Q: How can a nanobody grip a patch of strands and loops where greasy side chains, charged groups and exposed backbone lie side by side? The target is a cupin domain-containing protein from Paraburkholderia.

Target sequence: MQLLSMTPRIFKSPQPADFSAFSPVPQPVGQPVTQTRSTSESVPAPGMQVGIWEATPGVWHRQVTKREYSYFIEGHCFFTPYDGEPIEIKAGDSVFFPENSLGIWDIREVTRKAYLIMD

Starting nanobody: QVQLQESGGGLVQAGGSLRLSCAASGTILSDHVNGWYRQAPGKEREFVATIDTDGDTSYADSVKGRFTISRDNAKNTVYLQMNSLKPEDTAVYYCAVIKLGEKLKRYWGQGTQVTVSS

This is the structural model for those sequences.
């Protein structure tokens, strides 16, 4: 009998080797160009993605249309909805992004977050 | 006072082209990021294209290859050339100036309607 996905899965604190290589963001705004990397994990739940994400300073367009819950582990940034005011985010903060929550990231310090993206 | 005035919108058949213009006063466009955004009825405003102070451009995936943003510094005007228009491009198009700094500041124009008929 195959073990089912009911077993809890622990994600240990990431080491540098657990991350992808840094890649430039696809839609930067000015300089410097933000670089991102992630651990990105598959979970046994369709439409869900979890992982640890890290970004270097810069400004860029967030084009994630899916719902997201993120806990910010370190860093300092702002997220500005296209029709709203800047939201300041610091280590220890959590943010829920509703579906189609598009806007501009402004990363001030190297920022790391644990994220859950839901279909 | 930053003032942005869009023009060039209108009704066009699918496959057609339009060129939007945005004349600015109260700011020098080449000192900041300039952009085009659009909003269809009942939808949230979305990014279309930006051009930065160095002239580097970024495009939303849905318009890449069809739309071109450009800037004429002497006229303090930013343009959006829209080719191969589709009905889903129907929206109000807004010019924007994005000033980077201690806090990001955005200035919007009044918008110009683009309607693409099939």
């Amino acid at each position: 009998m195959q073990l089912l996905s009911m077993t809890p899965r622990i994600f240990k604190s990431p080491q540098p080797a657990d991350f992808s290589a840094f890649s430039p963001v696809p839609q930067p705004v000015g300089q410097p160009v933000t670089q991102t990397r992630s651990t990105s994990e598959s979970v046994p739940a369709p439409g869900m993605q979890v992982g640890i994400w890290e970004a270097t300073p810069g400004v860029w367009h967030r084009q994630v249309t899916k719902r997201e819950y993120s806990y910010f582990i370190e860093g300092h940034c702002f997220f500005t909805p296209y029709d709203g005011e800047p939201i300041e985010i610091k280590a220890g903060d959590s943010v829920f992004f509703p579906e189609n929550s598009l806007g501009i990231w402004d990363i001030r310090e190297v920022t790391r977050k644990a994220y859950l993206i839901m279909d | 006072q930053v003032q942005l005035q869009e023009s060039g919108g209108g009704l066009v058949q699918a496959g057609g082209s339009l060129r939007l213009s945005c004349a600015a006063s109260g700011t020098i466009l080449s000192d900041h990021v300039n952009g085009w955004y659009r909003q269809a009825p009942g939808k949230e405003r979305e990014f279309v294209a930006t051009i930065d102070t160095d002239g580097d451009t970024s495009y939303a995936d849905s318009v890449k290859g069809r739309f071109t943003i450009s800037r004429d510094n002497a006229k303090n005007t930013v343009y959006l050339q829209m080719n191969s228009l589709k009905p889903e491009d129907t929206a109000v198009y807004y010019c924007a100036v994005i000033k980077l700094g201690e806090k990001l500041k955005r200035y919007w124009g009044q918008g110009t309607q683009v309607t693409v008929s099939s």

A: It has to cover the greasy parts while giving any buried polar groups a partner. All structures and outcomes here are computed, not measured. Numbering runs sequentially along each chain, without an antibody scheme, and mutations are always in the binder.

Q: In the first round, is predicted binding preserved, improved or reduced by D56N with L100R?

A: Improved, so the pair becomes the current lead. In CDR3, L100 only rested against target V59. Arginine keeps that contact, forms a salt bridge with target D106 and hydrogen bonds to the backbone of target I107, despite the nearby positive charge of target R108. In CDR2, N56 merely grazes target Q31. Arginine looks the likelier cause, but this round cannot separate them.

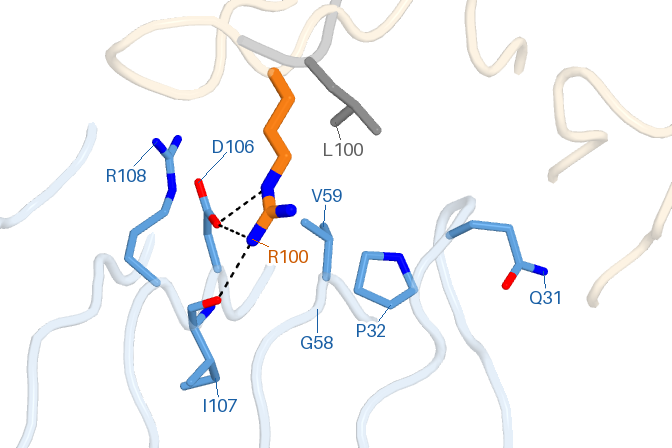
L100R is shown near target V59, D106, I107 and R108, with the old side chain gray, the new one orange and target residues blue. These views use one predicted model apiece and draw its polar contacts as dashes; the text counts only contacts that most of the models share.

Q: I can only afford mutations expected to improve binding. Does S58Y qualify?

A: It doesn't; predicted binding is flat, and the lead stands. In CDR2, serine skims the target loop from P26 to P28. Tyrosine settles against P28, but binder D52 loses contact with target G30, possibly cancelling the gain.

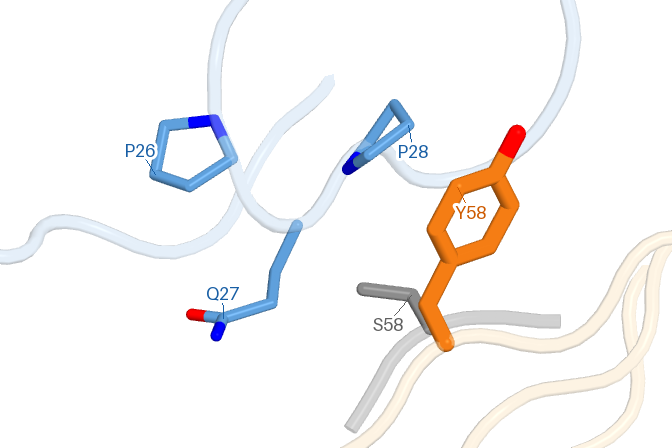
S58Y is shown beside target P26, Q27 and P28.

Q: Any predicted binding penalty from S58R with G101V?

A: Yes, a large one, so both are dropped. Binder S58 lightly touched the target loop, and G101 in CDR3 made a backbone hydrogen bond to target R108. The variant has no reliable pose to inspect. Valine might restrict a backbone that needs glycine's flexibility, but arginine could equally be responsible.

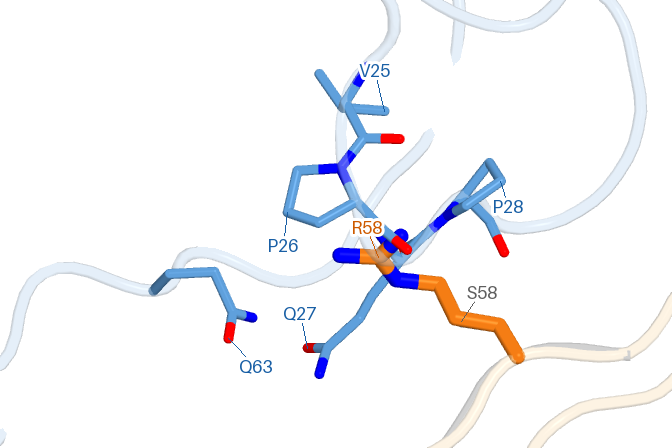
S58R is laid onto the earlier design's pose near target P26, Q27 and P28.

Q: Weaker or stronger in the model: the binder with N56V and S58G?

A: Far weaker, and neither is kept. The original residues only brushed the target, at Q31 and P26 to P28, and no dependable placement emerges for the variant. Such light contacts don't explain the loss; CDR2 may change shape.

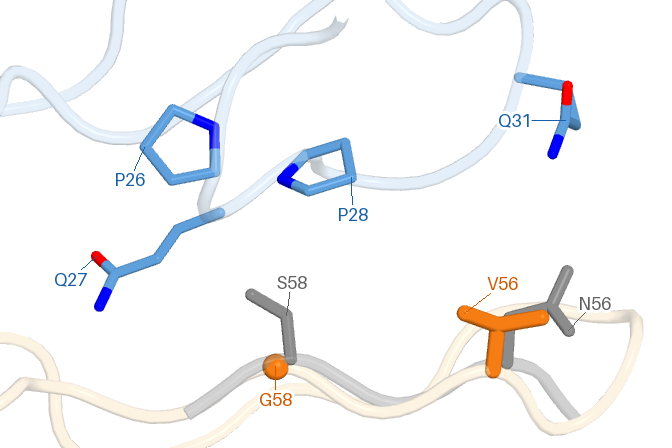
S58G and N56V are shown with target P26, Q27, P28 and Q31.

Q: Is the V33Q variant predicted to be a stronger binder than the current lead?

A: No, much weaker, and it is discarded. This CDR1 valine sat against target V29, and with glutamine the binding pose becomes uncertain. A longer, polar side chain plausibly fits badly against that greasy neighbour.

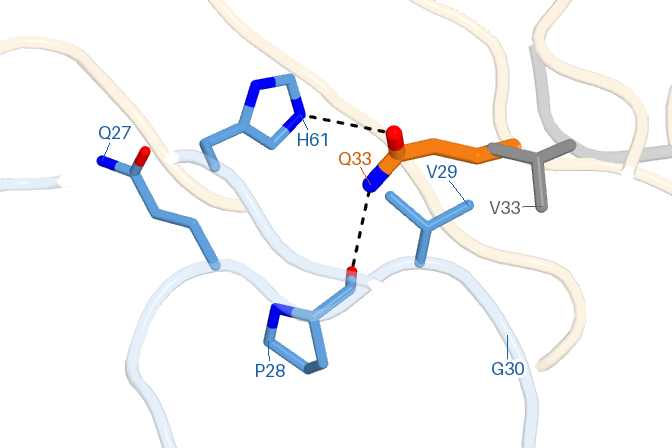
V33Q is shown near target P28, V29, G30 and H61.

Q: Does the modelled R106M variant hold onto the target as well as before?

A: Yes, and even better, so it becomes the lead. This CDR3 arginine hydrogen bonded to the backbone of target P81 and Y82 while lying against target Y82 and I104. Methionine gives up the bonds and keeps the packing, and binder K103 gains contact with target P86. An uncharged chain may be cheaper to bury here.

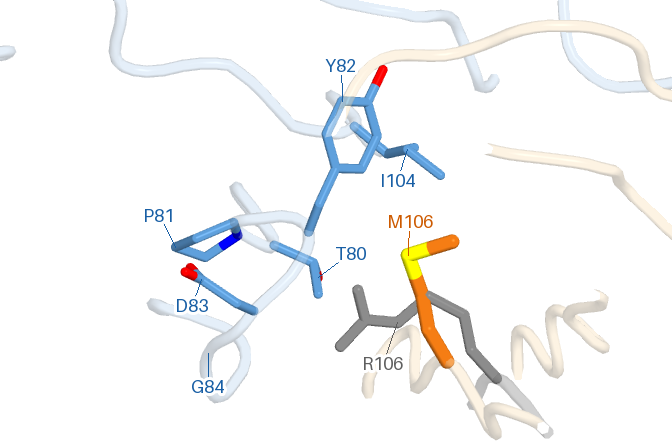
R106M is shown with target P81, Y82 and I104.

Q: What does D52T do to predicted binding: preserve, improve or reduce it?

A: It preserves it, leaving the lead unchanged. The CDR2 aspartate lay against target G30, which threonine only grazes, and binder R100 loses its bond to the target I107 backbone. The negative charge seems dispensable in this design.

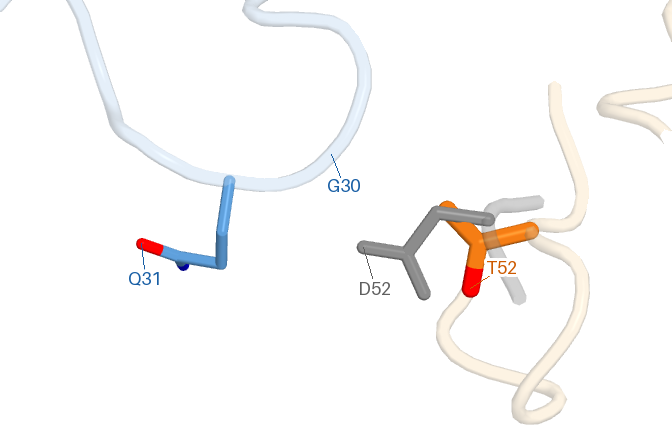
D52T is shown beside target G30 and Q31.

Q: Does S58N with L104S earn a place on a budget reserved for predicted gains?

A: It doesn't; predicted binding goes down. N58 gains contact with target P28. In CDR3, however, L104 lay across target V59, T80, I104 and D106. Serine keeps the backbone bond to T80 and adds a hydrogen bond to D106, but leaves V59 and I104. Lost greasy contact is a likely cause, though the mutations are not separated.

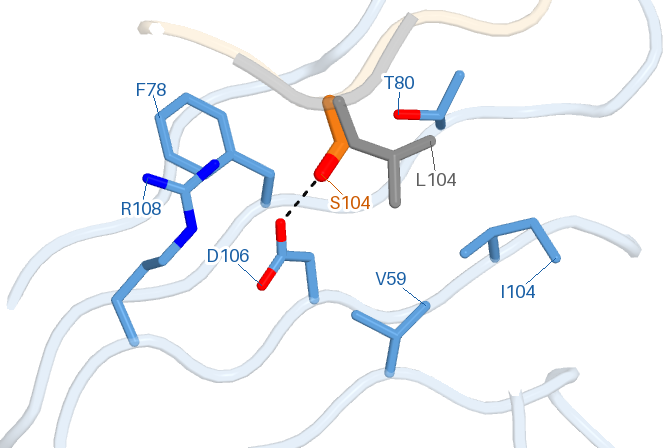
L104S is shown with target V59, T80, I104 and D106.

Q: Is there a computed penalty for M106V?

A: None, and no bonus either, so methionine stays. Valine loses target Y82 and hardly reaches target I104, while binder I98 gains contact with target V29. That tolerance suggests methionine's advantage over arginine owes more to shedding the charge than to an exact fit.

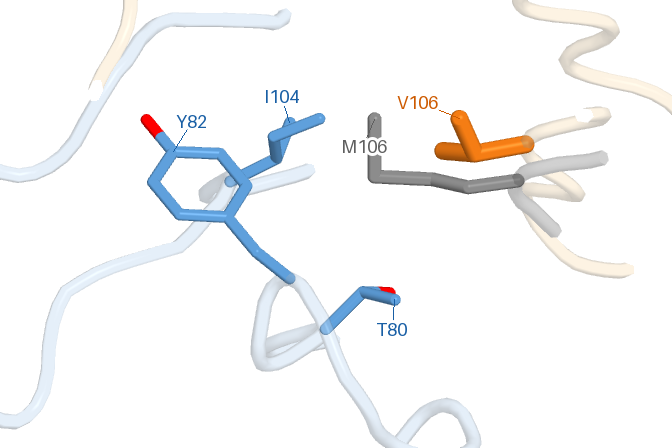
M106V is shown near target T80, Y82 and I104.

Q: With R100L and M106F, is the binder predicted to be weaker or stronger?

A: Weaker, so the lead holds. Phenylalanine adds target T80 to methionine's contacts, but leucine keeps only target V59, losing the salt bridge to D106 and the bond to the I107 backbone. Binder L104 also loses contacts. The pairing hides whether phenylalanine helps or hurts.

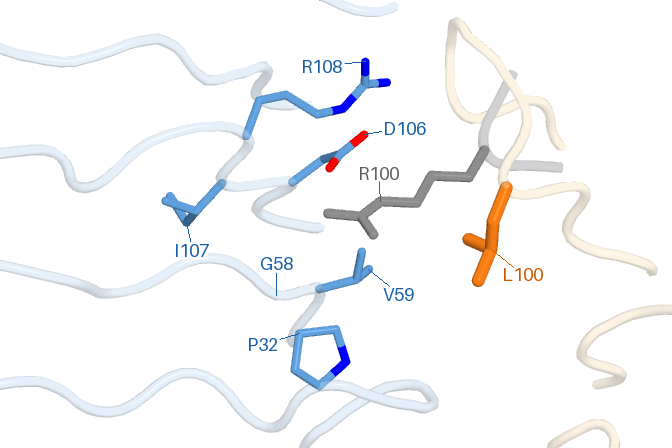
R100L is shown with target V59, D106, I107 and R108.

Q: Do Y59V and R100H make a stronger predicted binder than the current lead?

A: No, a weaker one. At binder position 59 in CDR2, both residues just brush target Q27. Histidine touches target V59 and hydrogen bonds to target D106, but lacks the salt bridge and backbone bond. Being shorter and mostly neutral, it is probably a poor substitute, although Y59V may contribute.

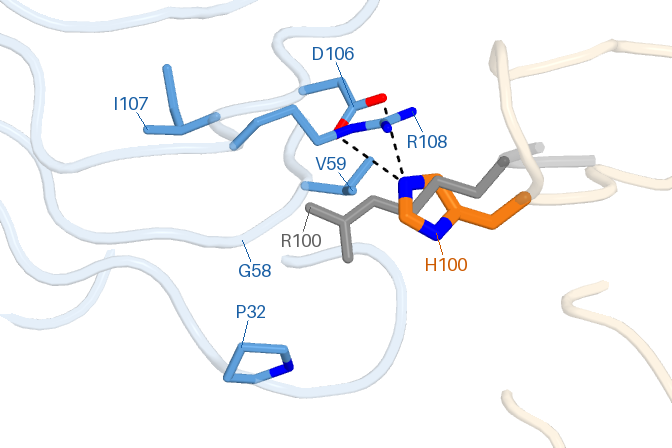
R100H is shown near target V59, D106 and I107.

Q: With R100F and L104T, does the binder still hold on as well in the model?

A: No, it holds on less well, and both are dropped. Phenylalanine retains only target V59 from arginine's contacts. Threonine hydrogen bonds to target D106 and R108 but gives up leucine's packing on target V59, T80 and I104. The new bonds apparently cannot cover the combined losses.

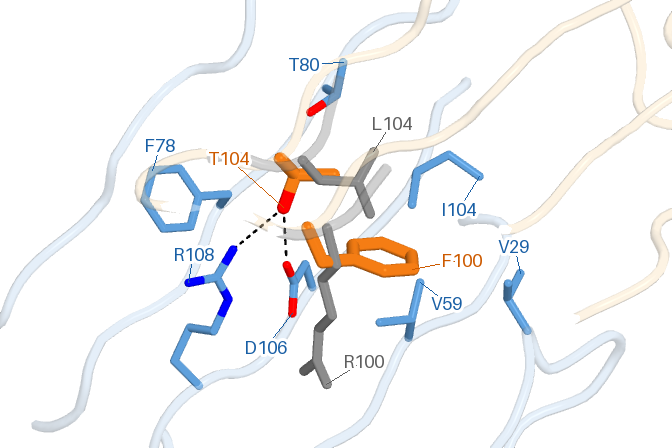
L104T and R100F are shown with target V59, T80, I104, D106 and R108.

Q: Following V33A, is computed binding preserved, improved or reduced?

A: Improved, and alanine joins the lead. Valine pressed against target V29, whereas alanine scarcely touches it, so added contact cannot explain the gain. Together with the glutamine result, this suggests a tight spot where a small side chain lets the surfaces settle.

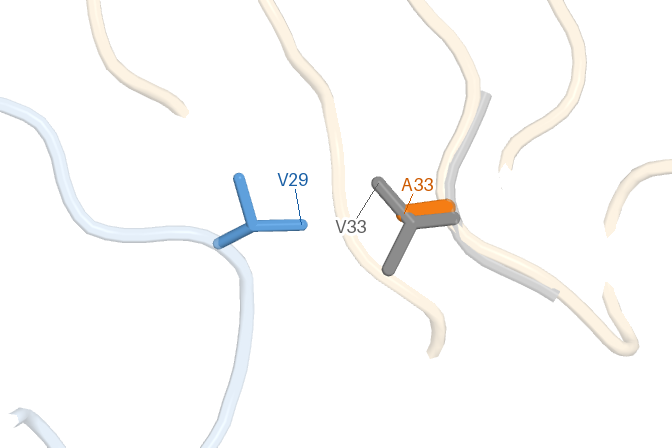
V33A is shown beside target V29.

Q: Would R100L alone qualify for my budget?

A: It wouldn't; predicted binding goes down. Leucine keeps target V59 but loses the salt bridge to D106 and the bond to the I107 backbone, and binder Y37 slips off target H61. This isolates arginine's value, which probably lies in those polar links.

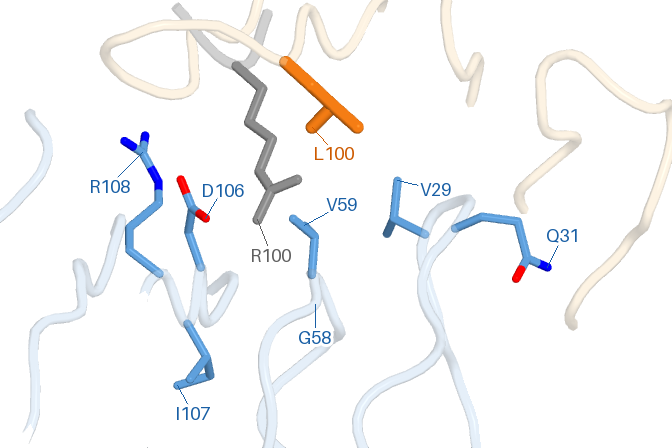
R100L is shown with target V59, D106 and I107.

Q: Any predicted penalty from D54G with S58Y?

A: None; it's a bonus, and the pair enters the lead. Neither residue at CDR2 position 54 makes steady target contact. Where serine only skimmed the loop, tyrosine now lies along target P28, V29 and G30 and hydrogen bonds to Q31. Binder T50 and D52 gain bonds to that loop's backbone. S58Y alone was neutral earlier, so glycine may let CDR2 adjust, or the intervening V33A and R106M may matter.

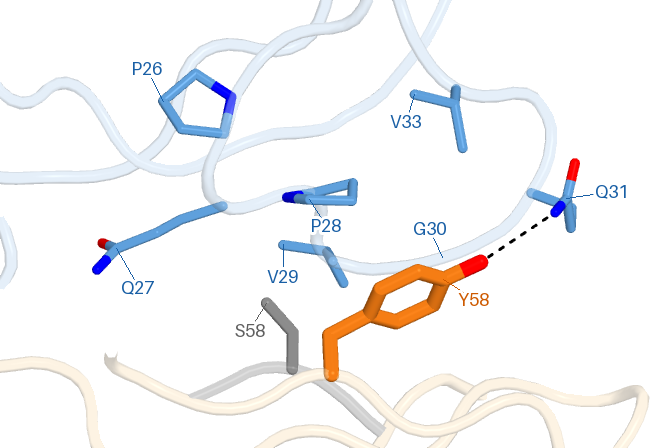
S58Y is shown with target P28, V29, G30 and Q31.

Q: Weaker or stronger in the prediction: this lead with R100L?

A: Weaker, so arginine stays. Its links to target D106, I107 and R108 vanish, leaving only V59. Binder T50 and D52 also lose their new backbone bonds, suggesting that the CDR3 anchor helps seat CDR2.

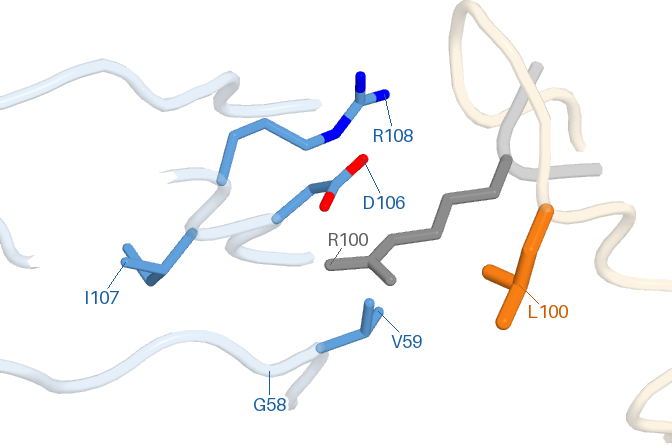
R100L is shown near target G58, V59, D106 and R108.

Q: Is the L104I variant a stronger modelled binder than the current lead?

A: No, weaker, and leucine remains. Isoleucine keeps target V59 and D106 but loses target I104 and T80, including the backbone bond. The T50 and D52 bonds go too, although binder R100 gains bonds to the target's V29 and Q31 backbone. Since the two isomers are similarly greasy, shape probably matters.

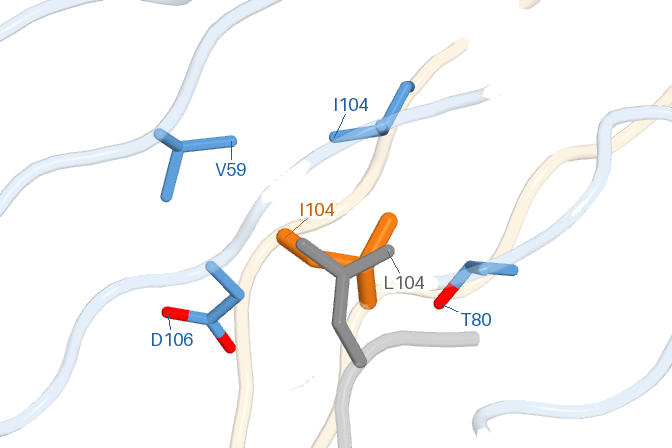
L104I is shown with target V59, T80, I104 and D106.

Q: Is the E102W variant expected to hold on as well as before?

A: No, it holds on less well. Both residues at this CDR3 position make a backbone hydrogen bond to target R108, and tryptophan adds no contact. Binder R100 loses packing on R108, and T50 on target V29. The bulky ring or lost negative charge may unsettle the loop, but the contacts don't say which.

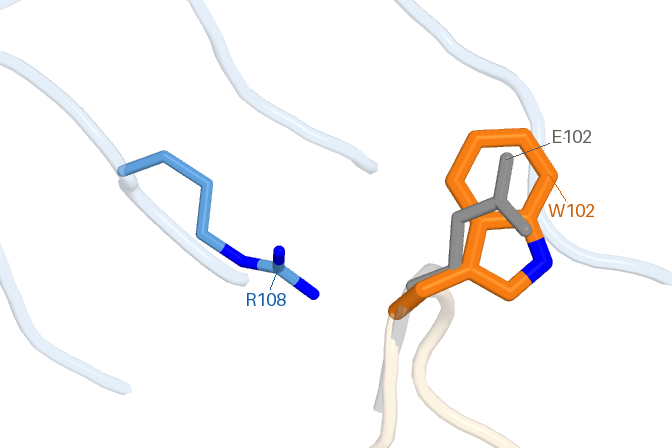
E102W is shown beside target R108.

Q: Which design comes out best overall?

A: The lead carrying V33A, D54G, D56N, S58Y, L100R and R106M. It is predicted to bind far better than the start, with a confidently modelled interface.

Final nanobody: QVQLQESGGGLVQAGGSLRLSCAASGTILSDHANGWYRQAPGKEREFVATIDTGGNTYYADSVKGRFTISRDNAKNTVYLQMNSLKPEDTAVYYCAVIKRGEKLKMYWGQGTQVTVSS

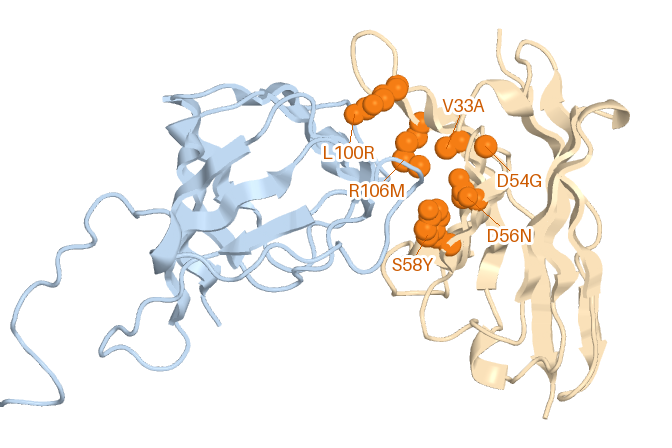
The final complex is shown with the target pale blue, the binder pale orange and side chains that differ from the start as orange spheres.

Q: What does this target want from a binder?

A: The predictions favor a CDR3 anchored by arginine at 100, pairing with target D106 and the I107 backbone, and leucine at 104, spanning target V59, T80 and I104. Binder G101 and E102 add backbone bonds to target R108. Position 106 does best with an uncharged, greasy side chain such as methionine or valine.

At the target's P28 to Q31 loop, they favor a small residue at binder position 33 and tyrosine at 58, which pays off in a design that also has G54. Framework residues Y37, R45, F47 and W108 cover target Q27, H61 and Y82 in the model, though none is varied here.

They argue against replacing R100, putting glutamine at 33 or tryptophan at 102, and reshaping L104. Polar residues at 104 and valine at 101 also fare poorly, but appear only alongside other mutations.